The target is a peptidase A2 domain-containing protein, possibly just one domain of it: MILFRYKKEEGESGSIVKRPVADVFLKSIDGPWIEFHPYIDSGADLTMIPLSLGKLLGFKKRDGKIKRIGGISGSAPVIFVRGQIKIGDYQFSIRLAWCQTENVPPLLGRADIFDQFDIIFKQTEELILFEKRKLKQA

Its binding site combines exposed strands, proline-containing loops and a short helix bearing leucines. The starting design is a largely helical, 75-residue minibinder: QEKYIPSSDYPPFFKAYINALFKIRDYAREKKDKKLQRKLYRKVSKIQRRYLDEGGSLEDFKRELSNLLKKNLSQ

Co-folded model of the target and the binder:
């Protein structure tokens, strides 16, 4: 069982909000794991990383075509890549939306992750639990 | 006294963190010292975690990262 804590932030209204954040690692081209603290976002299809993090991991613009992924307030230019993530002691490949801009929130999305874990949000206790799902051969 | 990182300040905090990692990476590549890179990455990550968990000013965060880099990358 993997445990993360909510982070308290000043929200857009000026009030204090509690946001669910995971503490995970992404594999860099030089070999070291990079600690990455995304918001856990069940509303996001893909894990999203800012421009400079993708560069540090070793991704290049030629690794894919720029595509726009949209939200209600606009769209972001991204390149879709695959990276290696470590969550607790579990290491596996995930799809990433590598944002070509810097000022974006880092997000932990559903793809390749929500099938691996049951995620329990205990907001009153300020805790998030990741319980590894048992994957059986079909 | 601020206990929290405002949501508008989170991207600048992240940028400072990543910039520190680039400086460490570039130094470690030049010195061919991957052990130093891993060690300093852990220290930078602990600093970031503390500010994420406890809050604090962006200026203090940048200063703490700068002090770490000066102490360890000046040789």
């Amino acid at each position: 069982m993997i445990l993360f804590r909510y982070k308290k932030e000043e929200g857009e209204s000026g009030s204090i909000v509690k946001r669910p954040v995971a503490d995970v690692f992404l594999k860099s081209i030089d070999g070291p794991w990079i600690e990455f603290h995304p918001y856990i976002d069940s509303g996001a299809d893909l894990t999203m990383i800012p421009l400079s993090l993708g560069k540090l991991l070793g991704f290049k613009k030629r690794d894919g075509k720029i595509k726009r992924i949209g939200g209600i307030s606009g769209s972001a230019p991204v390149i879709f890549v695959r990276g290696q993530i470590k969550i607790g002691d579990y290491q596996f490949s995930i799809r990433l939306a590598w944002c070509q801009t810097e000022n974006v929130p880092p997000l932990l999305g559903r793809a390749d992750i929500f099938d691996q874990f049951d995620i329990i949000f205990k907001q009153t206790e300020e805790l998030i639990l990741f319980e590894k799902r048992k994957l059986k051969q079909a | 006294q601020e206990k929290y990182i405002p949501s508008s300040d989170y991207p600048p905090f992240f940028k400072a963190y990543i910039n520190a990692l680039f400086k460490i990476r570039d130094y470690a590549r030049e010195k061919k010292d991957k052990k130093l890179q891993r060690k300093l990455y852990r220290k930078v990550s602990k600093i970031q975690r503390r500010y994420l968990d406890e809050g604090g000013s962006l200026e203090d965060f940048k200063r703490e990262l700068s002090n770490l880099l000066k102490k360890n990358l000046s040789q």

All structures here are predicted, and each binding verdict is computed from them rather than measured. Every variant is compared with its parent, the best design so far, and its mutations carry forward only if it improves on that parent. Residues belong to the binder unless marked as the target's.

## Variant 1

Loop residue Tyr4 rests against target Lys8, Glu9 and Ile16, while Ile5 and Ser7 form backbone hydrogen bonds with target Glu10. What is the effect of Y4H/I5H/S7Y on predicted binding?

Prediction: About neutral, so the parent stays. The binder shifts and loses those contacts, but Tyr7 meets target Pro105 and Leu107, and Gln48 hydrogen-bonds to target His37, perhaps compensating.

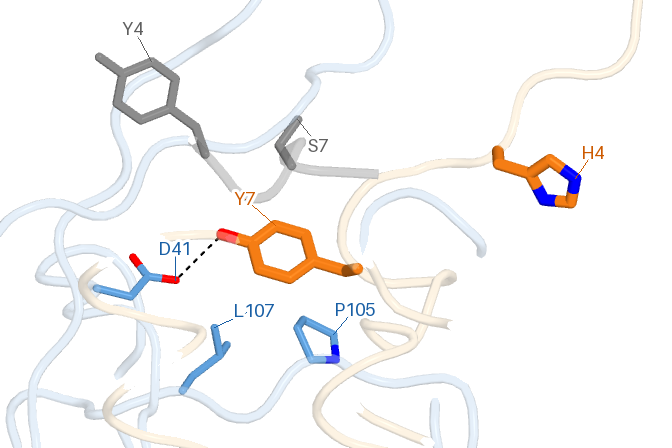
S7Y and Y4H near target Pro105 and Leu107, with the parent overlaid on the new pose, old side chains gray, new ones orange and target residues blue. In every panel, a dashed line is a polar contact in that particular model; the text follows the consensus of the predictions, so the two can differ.

## Variant 2

Pro6 grazes target Glu10, Phe14 in helix 1 lies against target Pro50 and Leu53, and Lys43 has no lasting contact. Does modelled binding get worse or better with P6K/F14L/K43E?

Prediction: Much worse, most likely. No reliable binding arrangement emerges, so contacts cannot show which mutation is responsible.

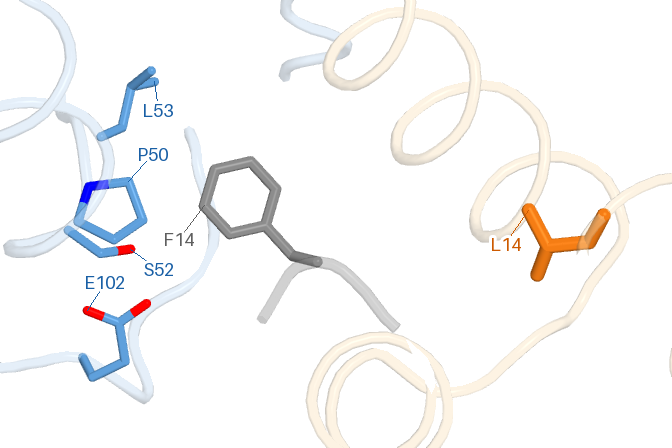
F14L overlaid on the parent's pose, near target Pro50 and Leu53.

## Variant 3

Tyr4 and Phe14 sit as before, Ile18 covers target Ser52, Leu53 and Leu56, and Leu52 touches target Lys7 and His37. Is Y4R/F14L/I18Q/L52I expected to favour binding or disfavour it?

Prediction: It strongly disfavours it, leaving the binder's placement uncertain. Polar glutamine may suit the target's leucines poorly, though its effect is not isolated.

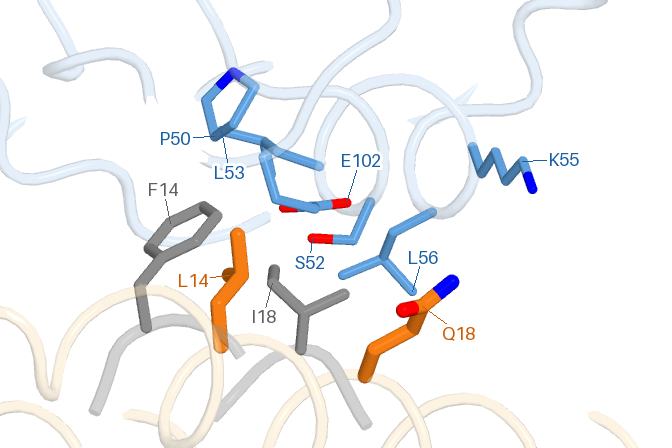
F14L and I18Q beside target Pro50, Leu53 and Leu56.

## Variant 4

Phe14 meets target Pro50 and Leu53, while in helix 2 Gln37 touches target Pro32 and Arg49 target His37. Is F14Y/Q37K/R49K predicted to be affinity-enhancing, affinity-reducing or affinity-neutral?

Prediction: Sharply affinity-reducing, with no dependable docking. Putting a hydroxyl against a nonpolar patch is one possible cost, and losing arginine's broad, flat tip is another.

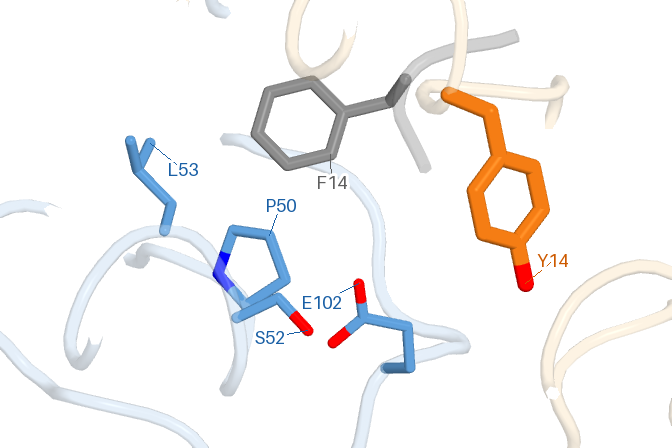
F14Y near target Pro50 and Leu53.

## Variant 5

Tyr17 hydrogen-bonds to the backbone of target Glu35, and Lys34 brushes target Asp30. Arg49 touches target His37, and Asp53 forms a salt bridge with target Lys7. What does Y17H/K34H/R49T/D53W do to computed binding?

Prediction: The effect is negative. Thr49 and Gln48 hydrogen-bond to target His37, and Trp53 spreads over target Arg5, Tyr6 and Lys7. These gains apparently fail to offset losing the salt bridge, the Tyr17 bond and the backbone pairing with target Glu10.

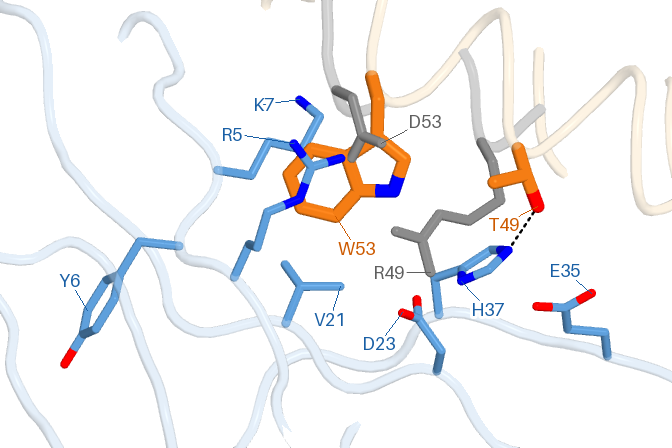
D53W and R49T with target Arg5, Tyr6, Lys7 and His37.

## Variant 6

Ile5 pairs with the backbone of target Glu10, Phe22 covers target Ser52, Lys55 and Leu56, and Ser45 touches target Glu35. Is predicted binding worse or better with I5E/F22M/S45Y?

Prediction: Worse, most likely. Tyr45 gains a hydrogen bond to the backbone of target Trp33, but Met22 no longer reaches target Ser52. The binder shifts, and Tyr4 and Glu5 lose the parent's strand contacts, which may explain the decline.

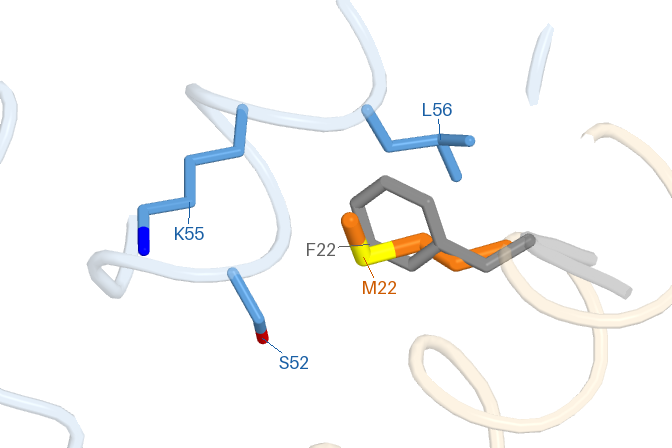
F22M beside target Ser52, Lys55 and Leu56.

## Variant 7

Phe14 contacts target Pro50 and Leu53, and Leu21 bridges target Ile34 and Leu56. Ser45 meets target Glu35, and Asp53 pairs with target Lys7. Does F14L/L21I/S45A/D53L favour modelled binding or disfavour it?

Prediction: It heavily disfavours it. Leu14 trades target Leu53 for Pro106, Ile21 loses target Ile34, Ala45 scarcely reaches the target, and Leu53 cannot keep the salt bridge. Several losses probably add up.

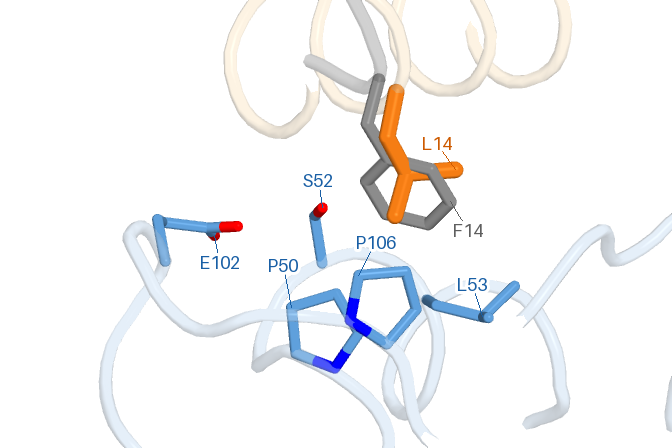
F14L among target Pro50, Leu53 and Pro106.

## Variant 8

Arg25 leans on target Leu56, and Arg49 on target His37. Is R25T/R49K expected to enhance affinity, reduce it or leave it unchanged?

Prediction: It greatly reduces it, and no trustworthy complex forms. Arginine offers packing surface as well as charge, so either replacement could remove useful contact.

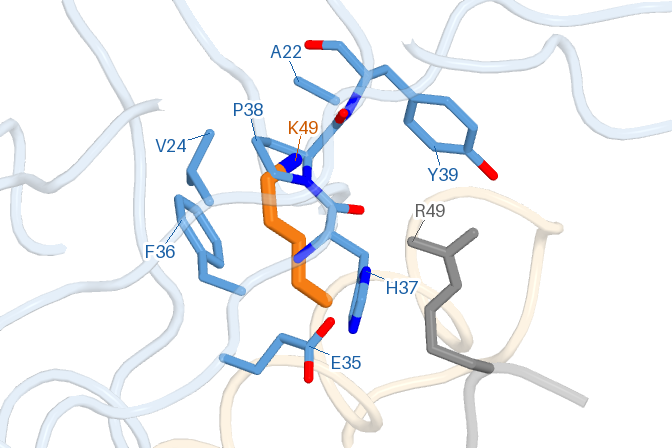
R49K overlaid on the parent's pose, near target Glu35 and His37.

## Variant 9

Tyr10 lies against target Tyr39 and Pro106 and hydrogen-bonds to the backbone of target His37. Tyr17 bonds to target Glu35, Phe22 covers the target helix, and Gln37 touches target Pro32. What is the predicted effect of Y10R/Y17K/F22L/Q37R on binding?

Prediction: Strongly negative. The binder cannot be placed reliably, leaving the cause unclear. Removing three aromatic rings while adding three positive charges may be too much at once.

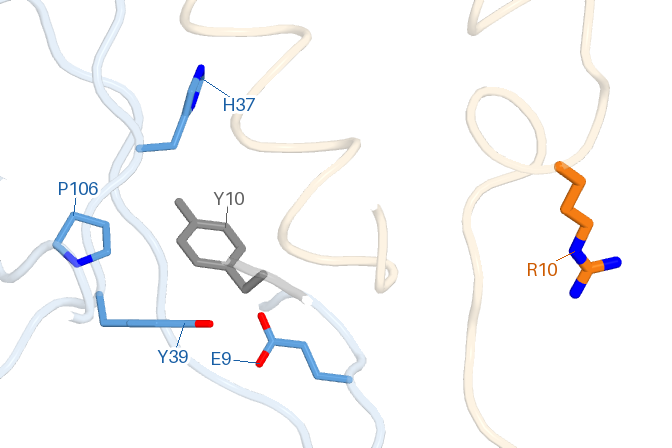
Y10R overlaid on the parent's pose, near target Glu9, Tyr39 and Pro106.

## Variant 10

Phe14, Ile18 and Phe22 line one face of helix 1, covering the target from Pro50 to Leu56, while Ala28 makes no stable contact. Does computed binding get worse or better with F14M/I18V/F22L/A28G?

Prediction: Better, most likely, and this becomes the parent. Met14 reaches target Phe36, Pro50 and Pro106, Val18 keeps target Ser52, Leu53 and Leu56, and Leu22 retains only target Leu56. A slimmer but still hydrophobic face may fit more comfortably, though no single mutation can be credited.

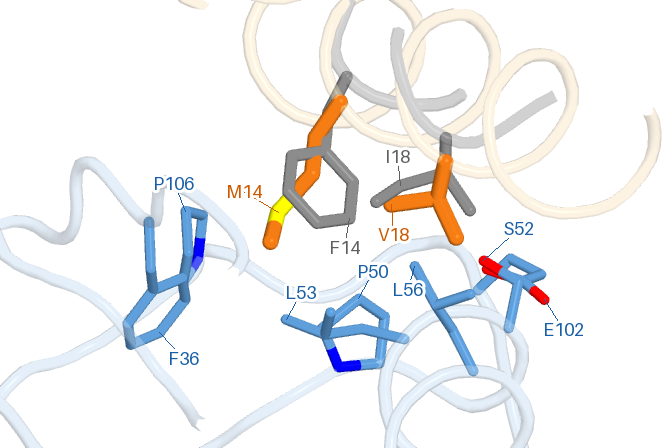
F14M and I18V with target Phe36, Pro50, Leu53, Leu56 and Pro106.

## Variant 11

Pro11 skims the target loop around Asn103, Tyr17 contacts target Ile34 and Glu35, Leu21 meets target Ile34 and Leu56, and Arg29 pairs with target Asp30. Does P11K/Y17K/L21R/R29F favour predicted binding or disfavour it?

Prediction: It strongly disfavours it, yielding no credible arrangement. Placing charge against hydrophobic residues and removing a salt bridge are both plausible causes.

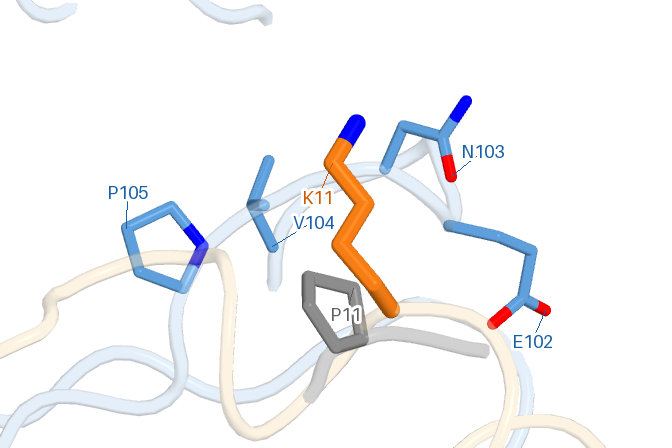
P11K overlaid on the parent's pose, beside target Glu102 through Pro105.

## Variant 12

Tyr10 rests on target Tyr39 and Pro106, Met14 on target Phe36, Pro50 and Pro106, and Tyr41 on target Pro32 and Ile34. Is Y10L/M14F/Y41F modelled as affinity-enhancing, affinity-reducing or affinity-neutral?

Prediction: Affinity-reducing. Both phenylalanines keep their predecessors' partners, and Phe14 adds target Leu53. However, Leu10 touches only target Glu9, and Arg49 leaves target Glu35. Those losses, or renewed bulk at position 14, may be responsible.

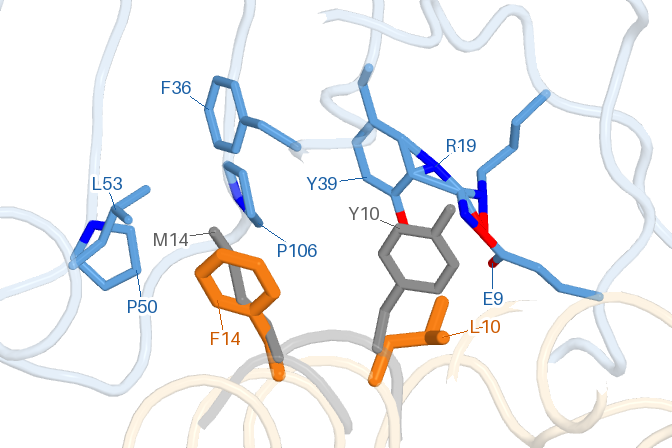
M14F and Y10L near target Glu9, Phe36, Tyr39 and Pro50.

## Variant 13

Met14 sits among target Phe36, Pro50 and Pro106, while Leu68 in helix 3 has no regular target partner. How does M14L/L68F affect expected binding?

Prediction: Positively, and both mutations carry forward. Leu14 keeps the two prolines but loses target Phe36, and Phe68 stays off the interface, so contacts do not explain the gain. Leu14 also appears in three much poorer variants, suggesting that the accompanying residues matter.

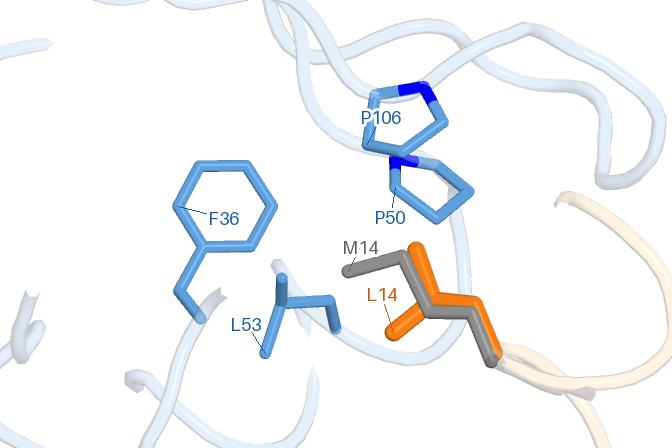
M14L among target Phe36, Pro50 and Pro106.

## Variant 14

Ser7 hydrogen-bonds to target Glu9 and Glu10, and Pro11 touches target Asn103 and Val104. Tyr17 bonds to target Glu35, and Val18 lies on the target helix. Is modelled binding worse or better with S7A/P11V/Y17K/V18I?

Prediction: Far worse, most likely, with no well-defined placement. Isoleucine is accommodated at position 18 in the starting design, so suspicion falls more on losing the two hydroxyls or the rigid proline.

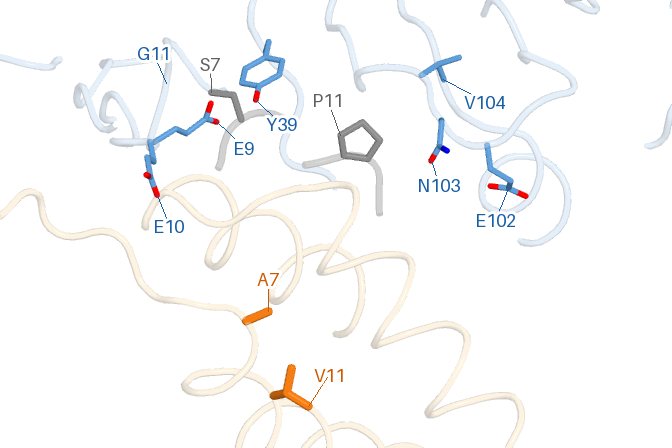
S7A and P11V overlaid on the parent's pose, near target Glu9, Glu10, Asn103 and Val104.

## Variant 15

Tyr4 contacts target Lys8, Glu9 and Ile16, and Pro11 meets target Asn103 and Val104. Leu14 touches target Pro50 and Pro106, and Gln37 hydrogen-bonds to target Asp30. Is Y4D/P11F/L14Y/Q37N predicted to favour binding or disfavour it?

Prediction: It greatly disfavours it. Phe11 covers target Tyr39 and Val104 through Pro106, and Tyr14 reaches target Phe36, Pro50 and Leu53, but the binder moves and Asp4 and Asn37 disengage. The larger rings may push it out of position.

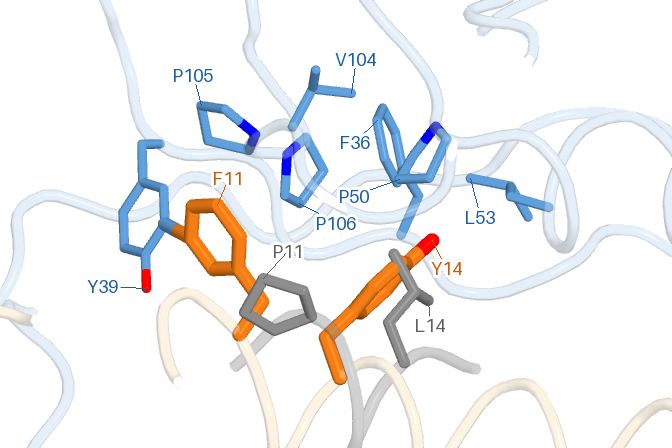
P11F and L14Y with target Phe36, Tyr39, Pro50 and Pro106.

## Variant 16

Pro6 grazes target Glu10, Tyr10 contacts target His37, Tyr39 and Pro106, and Asp53 forms a salt bridge with target Lys7. Is P6K/Y10R/D53N computed to be affinity-enhancing, affinity-reducing or affinity-neutral?

Prediction: Affinity-enhancing, and all three are kept. Arg10 preserves tyrosine's contacts and adds a salt bridge to target Glu9. Lys6 rests on target Glu10 and Asn53 hydrogen-bonds to target Lys7, although Tyr17 loses its bond to target Glu35. Together, the changes plausibly match the acidic strand's charge better.

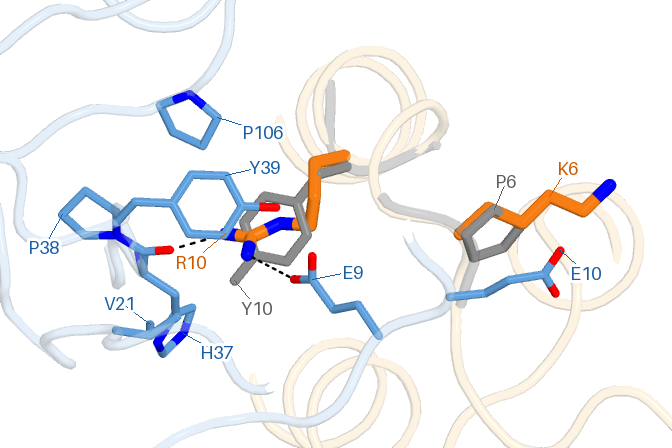
Y10R and P6K beside target Glu9, Glu10, His37 and Tyr39.

## What this target wants

Variant 16 is the best design overall, with a confidently modelled interface and far better predicted binding than the start. It carries P6K/Y10R/F14L/I18V/F22L/A28G/D53N/L68F.

Final sequence: QEKYIKSSDRPPFLKAYVNALLKIRDYGREKKDKKLQRKLYRKVSKIQRRYLNEGGSLEDFKRELSNFLKKNLSQ

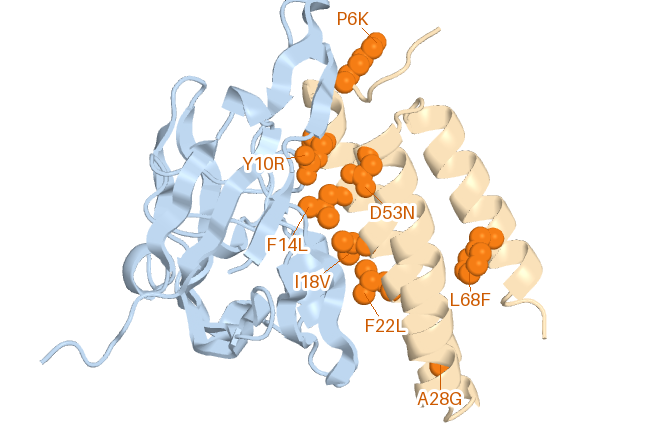
The final complex, with the target pale blue, the binder pale orange and side chains that differ from the start as orange spheres.

The predictions favour medium-sized hydrophobic side chains at binder positions 14, 18, 21 and 22, covering target Ile34, Pro50, Leu53, Leu56 and Pro106. Along the strand carrying target Glu9 and Glu10, they favour Tyr4 packing, backbone pairing through Ile5 and Ser7, and long, positive side chains at positions 6 and 10.

Around this core, the preferred design sets Pro11 against target Asn103 and Val104, and Tyr41 against target Pro32 and Ile34. Polar pairs complete it: Arg29 and Gln37 with target Asp30, Arg49 with target Glu35, and Asn53 with target Lys7.

The predictions argue against polar or charged residues at binder positions 18 and 21, tyrosine at 14, and replacing Pro11, Tyr17 or Arg49. Because every variant combines mutations, these are tendencies, and a residue that accompanies a loss in one setting can belong to a gain in another.